The starting design is a 92-residue minibinder that rests its second and third helices against the target, a MarR family transcriptional regulator from Leuconostoc. No binding measurements enter this account: every structure and every outcome is computed.

Target sequence: MPAANCPVQSTIDVVKGKFTVEILQAIHDGHNHYGLMKSHIPSINPRILSTRIKDLEANGIIIREHLPTNPPQIAYHFTDKGLYLLKLIPDIKAWYVRYHG

Starting design: SDAARERAILRQFPDVIEALEFYAGLPEEEVDEEELDDNFEIIMDDKEPKLRSRRVRRELRRLVRRRARRQSPKYQRVARRFLRLLARRFDQ

In silico complex, binder last:
């Protein structure tokens, strides 16, 4: 995007990447490691998955966290910003299904 | 046996093999080394508990080297890059 646009366009830019919504839903459903996401979205390739994870982290949608388990694990979790964004997606889907299906 | 240990390592690290094959299959001009490194780093994050074991890392390196020996020069380069990242992260 060559120029900054309205907040709506900036939000769309965060989620428009191929498989982004599927990744968000996978993390929400507990598939919050690279391997679990890959298994949940079998059509995604390694480049797309790693790029989307990196972009979502850079935009503050998810964070990487060291879980205090035994053994310790690294997992991705939603930030408050990410949870807020996730709540918008069902309404967008419902609008499309209602009027374009 | 050695074969059984090799199969066990392969089952634990399928994403490493998949990423190697994926990046080795791209045209040279499409390979971005930073993206490739990021992918391997994310995979290593996912497998960090297992990769803390020196024995597991040694077996993984052996598997990667053995597979790469019978592959294209490009596959061998991607494999060497993975092995350098693995050593940098866990052997220092």
């Amino acid at each position: 995007m060559p120029a900054a646009n309205c907040p709506v366009q900036s939000t769309i830019d965060v989620v428009k990447g191929k498989f982004t919504v599927e990744i968000l839903q996978a993390i929400h459903d507990g598939h919050n490691h690279y391997g679990l996401m890959k298994s949940h979205i079998p059509s995604i390739n390694p480049r797309i998955l790693s790029t989307r994870i990196k972009d979502l982290e850079a935009n503050g949608i998810i964070i990487r966290e060291h879980l205090p388990t035994n053994p310790p694990q690294i997992a991705y979790h939603f930030t408050d910003k990410g949870l807020y964004l996730l709540k918008l997606i069902p309404d967008i889907k419902a609008w499309y299904v209602r009027y374009h299906g | 046996s050695d074969a059984a240990r090799e199969r066990a390592i392969l089952r634990q690290f399928p994403d490493v093999i998949e990423a190697l094959e994926f990046y080795a299959g791209l045209p040279e001009e499409e390979v971005d080394e930073e993206e490739l490194d990021d992918n391997f780093e994310i995979i290593m994050d996912d497998k960090e508990p297992k990769l803390r074991s020196r024995r597991v890392r040694r077996e993984l390196r052996r598997l990667v080297r053995r597979r790469a020996r019978r592959q294209s020069p490009k596959y061998q380069r991607v494999a060497r890059r993975f092995l350098r990242l693995l050593a940098r992260r866990f052997d220092q």

The binder's helix 2 lies over target P46 and R47 and reaches Y34 and K38. Its helix 3 runs past target Y34, S50, I53 and K54 toward the strand residues R64 and I74 and the loop residue P71.

## Position 49

The first candidate changes P to Y at position 49, in helix 3, where the binder's proline touches target P71. What does an aromatic ring do here?

Prediction: The modelled interface improves, and Y49 is carried forward. The tyrosine also lies against target P71. Aromatic faces pair well with proline rings, and removing a proline may ease the helix too.

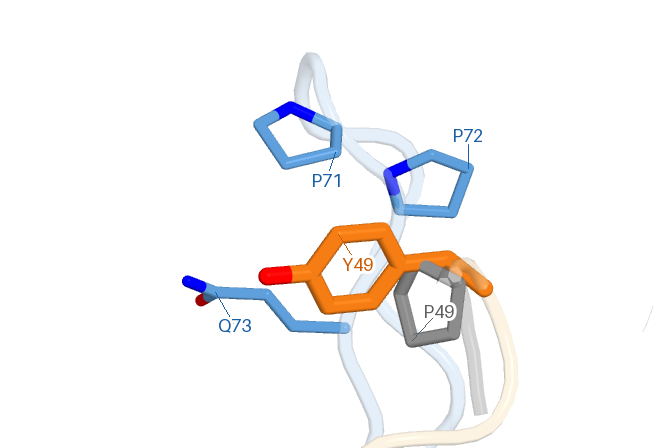
P to Y at position 49 near target P71, P72 and Q73, with the old side chain gray, the new one orange and target residues blue. Only one of the repeated predictions is pictured each time, with dashes for its possible hydrogen bonds; a bond that most other predictions lack is treated as absent in the text.

## Position 43

The binder's I43, in helix 3, leans on target Y34. How does I to F at position 43 fare?

Prediction: It falls far behind the best design so far, with no reliable binding arrangement found. The rigid ring may be too bulky for the space beside target Y34.

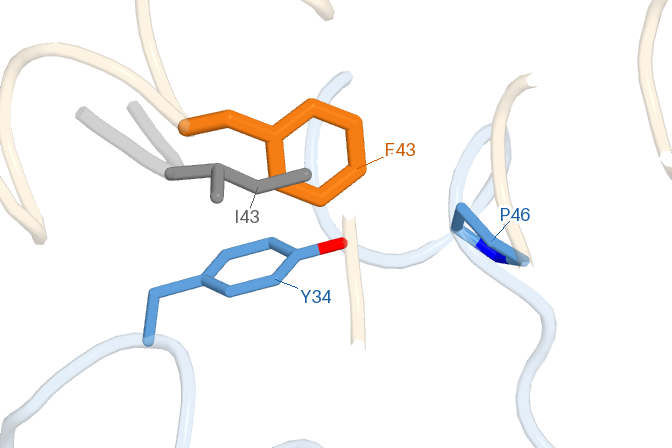
I to F at position 43, with target Y34 and P46.

## Position 38

In helix 3, the binder's D38 touches target K54. What follows from D to E at position 38, which lengthens the acid?

Prediction: The interface deteriorates sharply. E38 forms a salt bridge with target K54, but the binder shifts. Its F22 leaves target P46, and its hydrogen bonds from the E30 backbone to R47 and from N39 to Y34 disappear. The new charge pair seems to cost the wider fit.

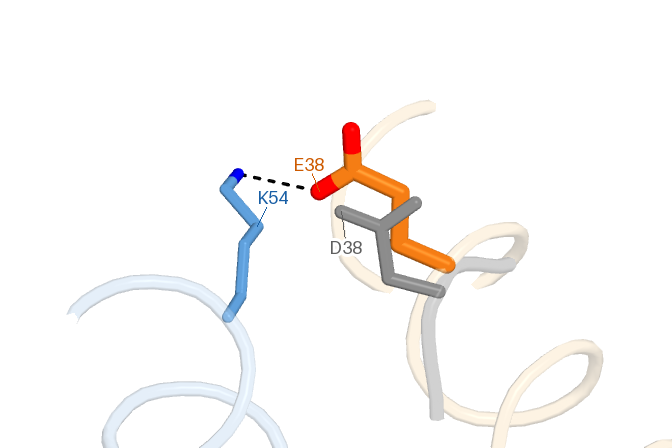
D to E at position 38, with target K54.

## Position 45

The binder's D45, in helix 3, makes a salt bridge with target R64 and touches I74. What is the effect of D to P at position 45?

Prediction: This candidate is expected to bind much more weakly. Proline keeps the contact with target I74 but loses R64, and binder N39 loses its hydrogen bond. New salt bridges from binder E35 to R47 and D38 to K54 do not compensate. Lost charge and a disturbed helix are both plausible causes.

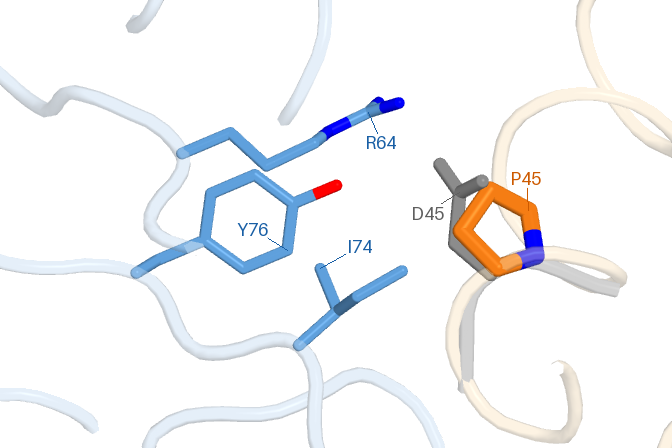
D to P at position 45, with target R64, I74 and Y76.

## Position 35

The binder's E35, in helix 3, only grazes target R47, S50 and T51. Does E to S at position 35 matter?

Prediction: The result is about level, so E35 stays. Serine touches target R47, and binder D38 gains a salt bridge with K54. The glutamate apparently contributes little that cannot be replaced.

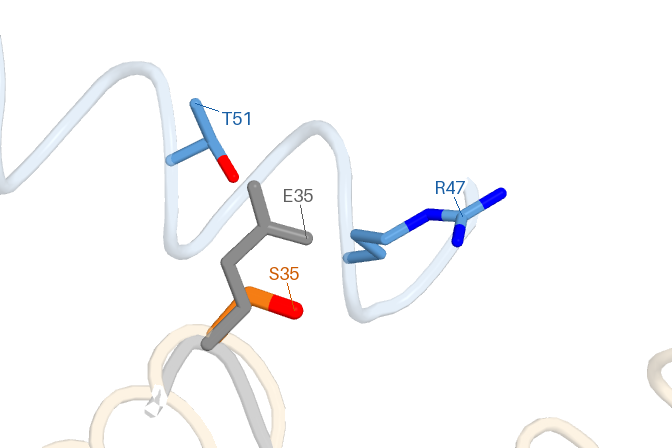
E to S at position 35, with target R47 and T51.

## Position 22

The binder's F22, in helix 2, spreads across target N45, P46 and R47. What happens with the polar change F to Q at position 22?

Prediction: The modelled interface deteriorates greatly. Glutamine reaches only target N45, and the hydrogen bonds from binder E30 and N39 vanish, although D15 gains a salt bridge with target K38. A narrow amide probably cannot cover the surface as the ring does.

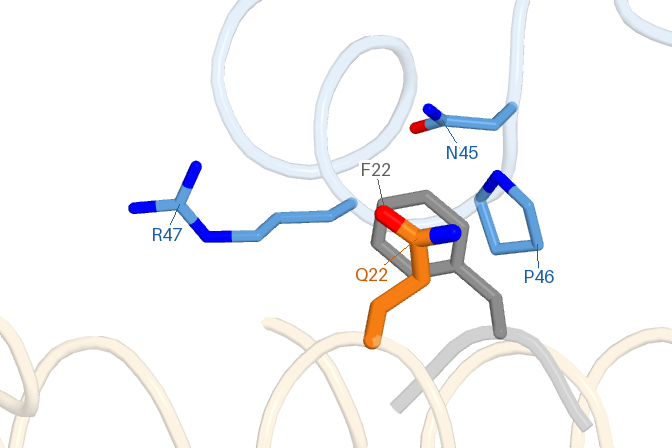
F to Q at position 22, with target N45, P46 and R47.

## Position 19

In helix 2, the binder's A19 just brushes target P46. How does a larger hydrophobic group do, with A to I at position 19?

Prediction: It comes out far behind, and the model cannot place the binder convincingly. A light contact need not mean spare room: the branched side chain may hold helix 2 away from the target.

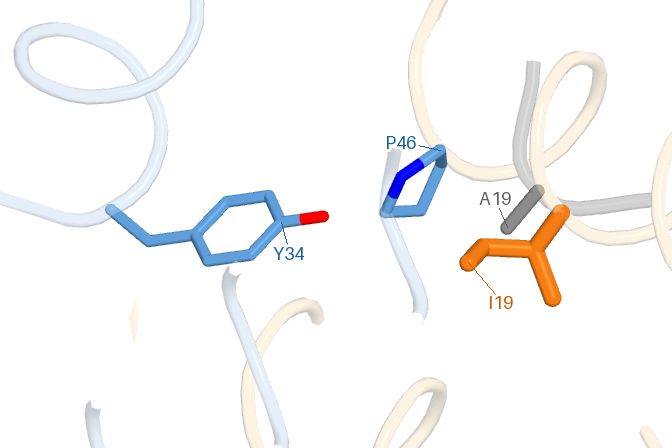
A to I at position 19, with target Y34 and P46.

## Position 18

The binder's E18, in helix 2, pairs with target K38 and touches P46. What comes of shortening it, E to D at position 18?

Prediction: Little changes, and E18 is retained. Aspartate keeps the salt bridge with target K38 while giving up P46, suggesting that charge matters more here than length.

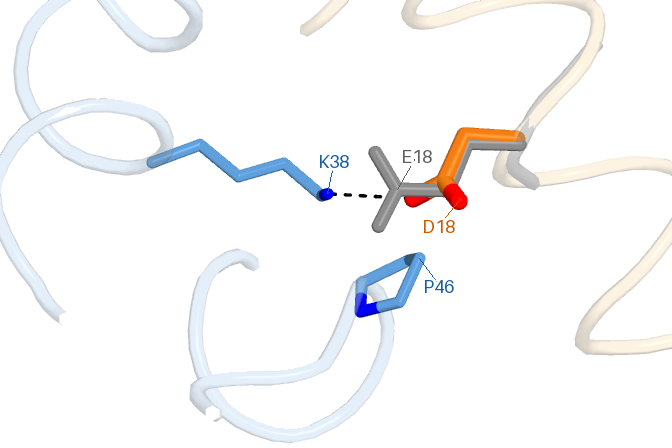
E to D at position 18, with target K38 and P46.

## Position 45 again

With D to G at position 45, the binder drops the side chain that meets target R64 and I74. How does the complex respond?

Prediction: Far weaker binding is predicted, and no dependable pose emerges. Like proline, glycine removes the charge and suits a helix poorly, so these candidates cannot separate the two explanations.

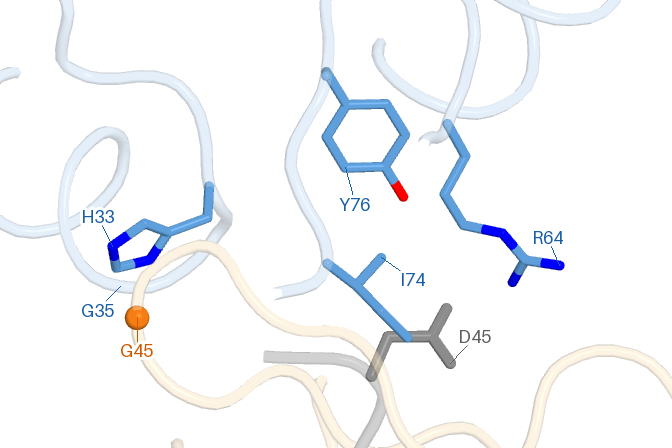
D to G at position 45, laid onto the earlier design's pose, with target H33, G35, R64, I74 and Y76.

## Position 39

The binder's N39, in helix 3, hydrogen-bonds to target Y34 and touches P46 and S50. Where does N to T at position 39 lead?

Prediction: The candidate is predicted to bind more tightly, and T39 joins Y49 in the best design so far. Threonine keeps both touches and hydrogen-bonds to target S50 instead of Y34. Binder A19 settles against P46, and binder D46 gains a hydrogen bond to the Y34 backbone. The compact side chain may let both helices seat more snugly.

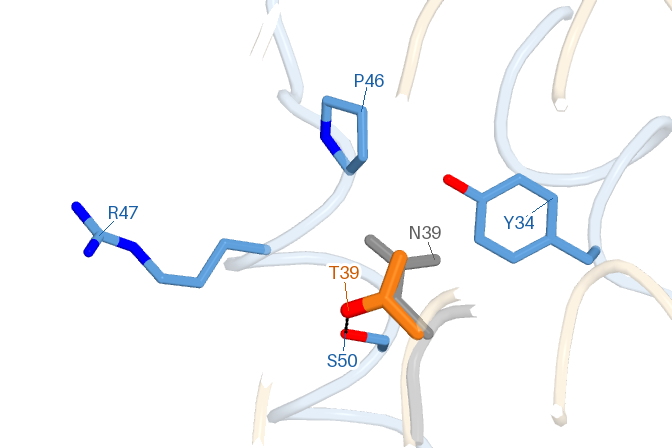
N to T at position 39, with target Y34, P46, R47 and S50.

## Position 47

The binder's K47 sits in helix 3 without a lasting target contact. Does K to L at position 47 make a difference?

Prediction: The two designs are roughly even, and K47 remains. Leucine finds no steady partner either, which probably explains the tie. Binder D46, E48 and Y49 lose contacts with the target's Y34 backbone, I74 and P72, respectively, at no evident cost.

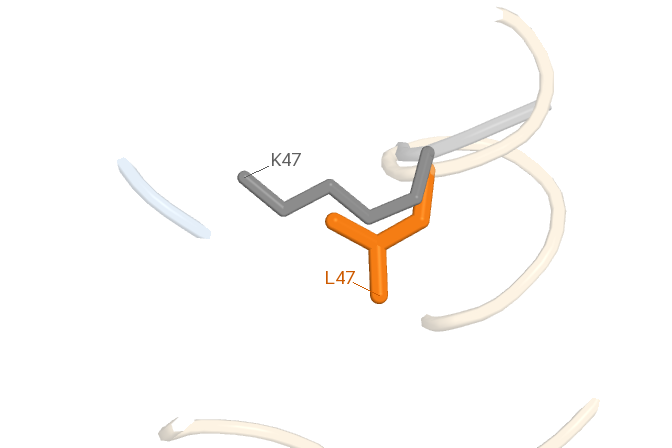
K to L at position 47, with no target residue near enough to draw.

## Position 42

The binder's I42, in helix 3, nestles among target Y34, S50, I53 and K54. What does the more flexible chain do in I to M at position 42?

Prediction: The modelled interface deteriorates, so I42 stays. Methionine touches the same residues, while binder E34 gains a salt bridge with target K54 and binder D46 loses its bond to the Y34 backbone. The contacts give no clear explanation, though isoleucine's firmer shape may fit better.

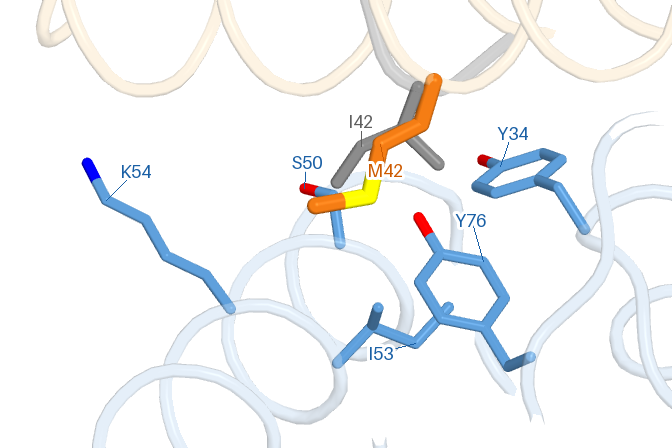
I to M at position 42, with target Y34, S50, I53, K54 and Y76.

## Position 19 again

The binder's A19 now rests against target P46. How does an unbranched replacement fare, A to M at position 19?

Prediction: Binding is expected to be much weaker. Methionine still touches target P46, so the contacts alone do not account for the drop. Taken with isoleucine, it points to size more than branching.

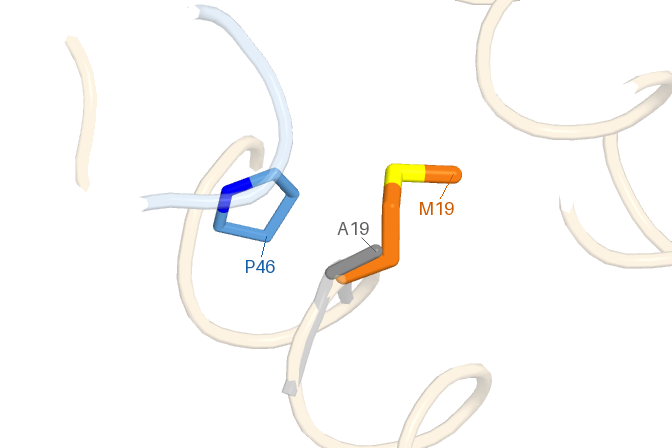
A to M at position 19, with target P46.

## Position 22 again

The change F to M at position 22 keeps a hydrophobic binder residue where the ring covers target N45, P46 and R47. What is the outcome?

Prediction: The candidate trails by a wide margin. Methionine meets target N45 and R47 but misses P46. Binder L26 reaches R47, yet the E30 hydrogen bond goes, as do the links from binder I42 to I53 and D46 to H33. Hydrophobicity without the ring's shape appears insufficient.

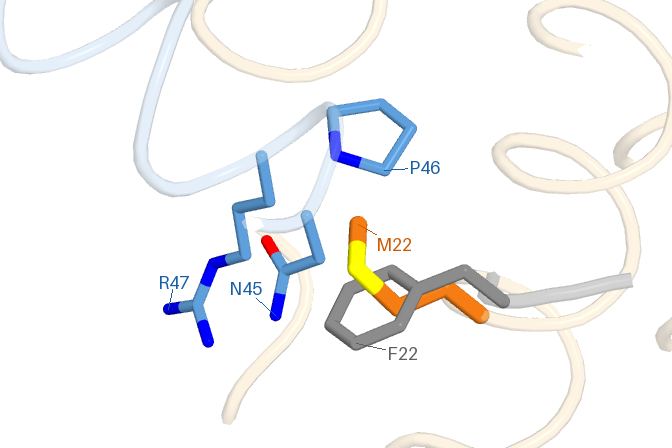
F to M at position 22, with target N45, P46 and R47.

## Position 56

The binder's V56, in helix 4, has no persistent contact with the target. What does the similarly shaped but more polar V to T at position 56 do?

Prediction: The modelled interface holds about steady, and V56 is kept. Threonine also stays clear of the target, the likely reason for the tie, though the backbone of binder D46 gains a hydrogen bond to target Q73.

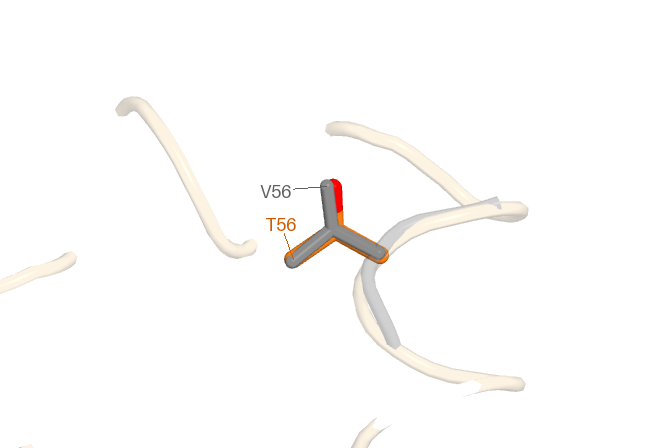
V to T at position 56, with no target residue near enough to draw.

## A charge at position 19

The change A to K at position 19 replaces the binder's methyl group beside target P46 with a long, positive side chain. How is it received?

Prediction: It lands far behind, without a trustworthy docked structure. Target K38 and R47 could repel the lysine, but crowding is the explanation that fits isoleucine and methionine as well.

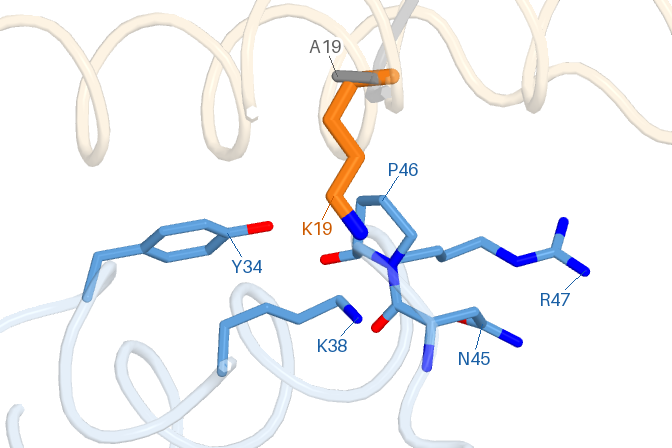
A to K at position 19, laid onto the earlier design's pose, with target Y34, K38, N45, P46 and R47.

## A charge at position 22

With F to R at position 22, a flat, charged group replaces the binder's ring over target N45, P46 and R47. What results?

Prediction: The interface deteriorates severely. Arginine touches target N45 and R47, and binder D15 and L26 gain contacts with K38 and R47, but binder D46 lets go of H33. As with glutamine and methionine, both the contact with target P46 and the E30 hydrogen bond are lost, suggesting that the ring holds this region in place.

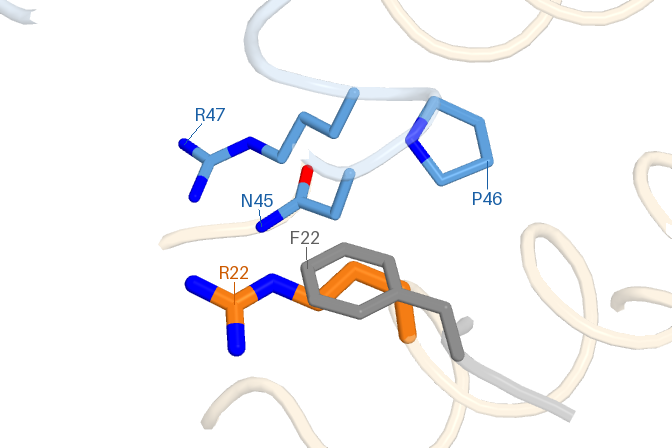
F to R at position 22, with target N45, P46 and R47.

## What the predictions favor

The best design overall combines P to Y at position 49 with N to T at position 39. It comes out far ahead of the start in the prediction, with a confidently modelled interface.

Final design: SDAARERAILRQFPDVIEALEFYAGLPEEEVDEEELDDTFEIIMDDKEYKLRSRRVRRELRRLVRRRARRQSPKYQRVARRFLRLLARRFDQ

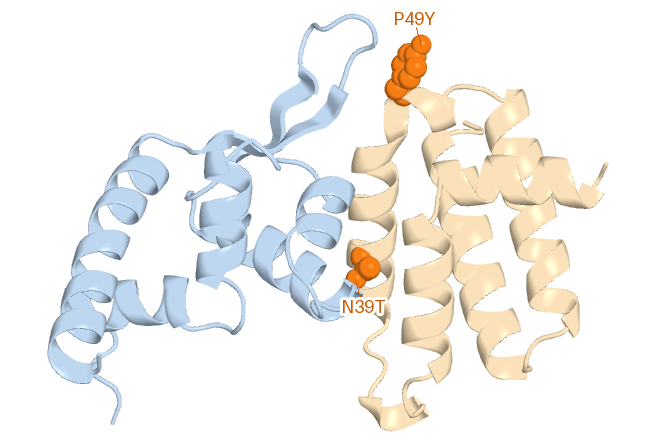
The final complex, with the target pale blue, the binder pale orange and side chains that differ from the start as orange spheres.

The predictions favor a close fit around target P46 and Y34. On the binder's helix 2, that means an aromatic ring at position 22 over target N45, P46 and R47, and a small alanine at 19. On helix 3, it means threonine at 39 bonding to target S50, and isoleucines at 42 and 43 against Y34. Tyrosine at 49 covers target P71 and P72.

Acidic binder residues meet the surrounding positive charges: either acid at 18 for target K38, the shorter aspartate at 38 for K54, and aspartate at 45 for R64. Binder D46, never varied here, hydrogen-bonds to target H33 and the backbone of Y34 and G35. Binder positions 35, 47 and 56 tolerate the changes tried.

The predictions argue against bulk at binder positions 19 and 43, losing the ring at 22, methionine at 42, and proline or glycine at 45. They also warn against gaining a salt bridge at the expense of the overall fit.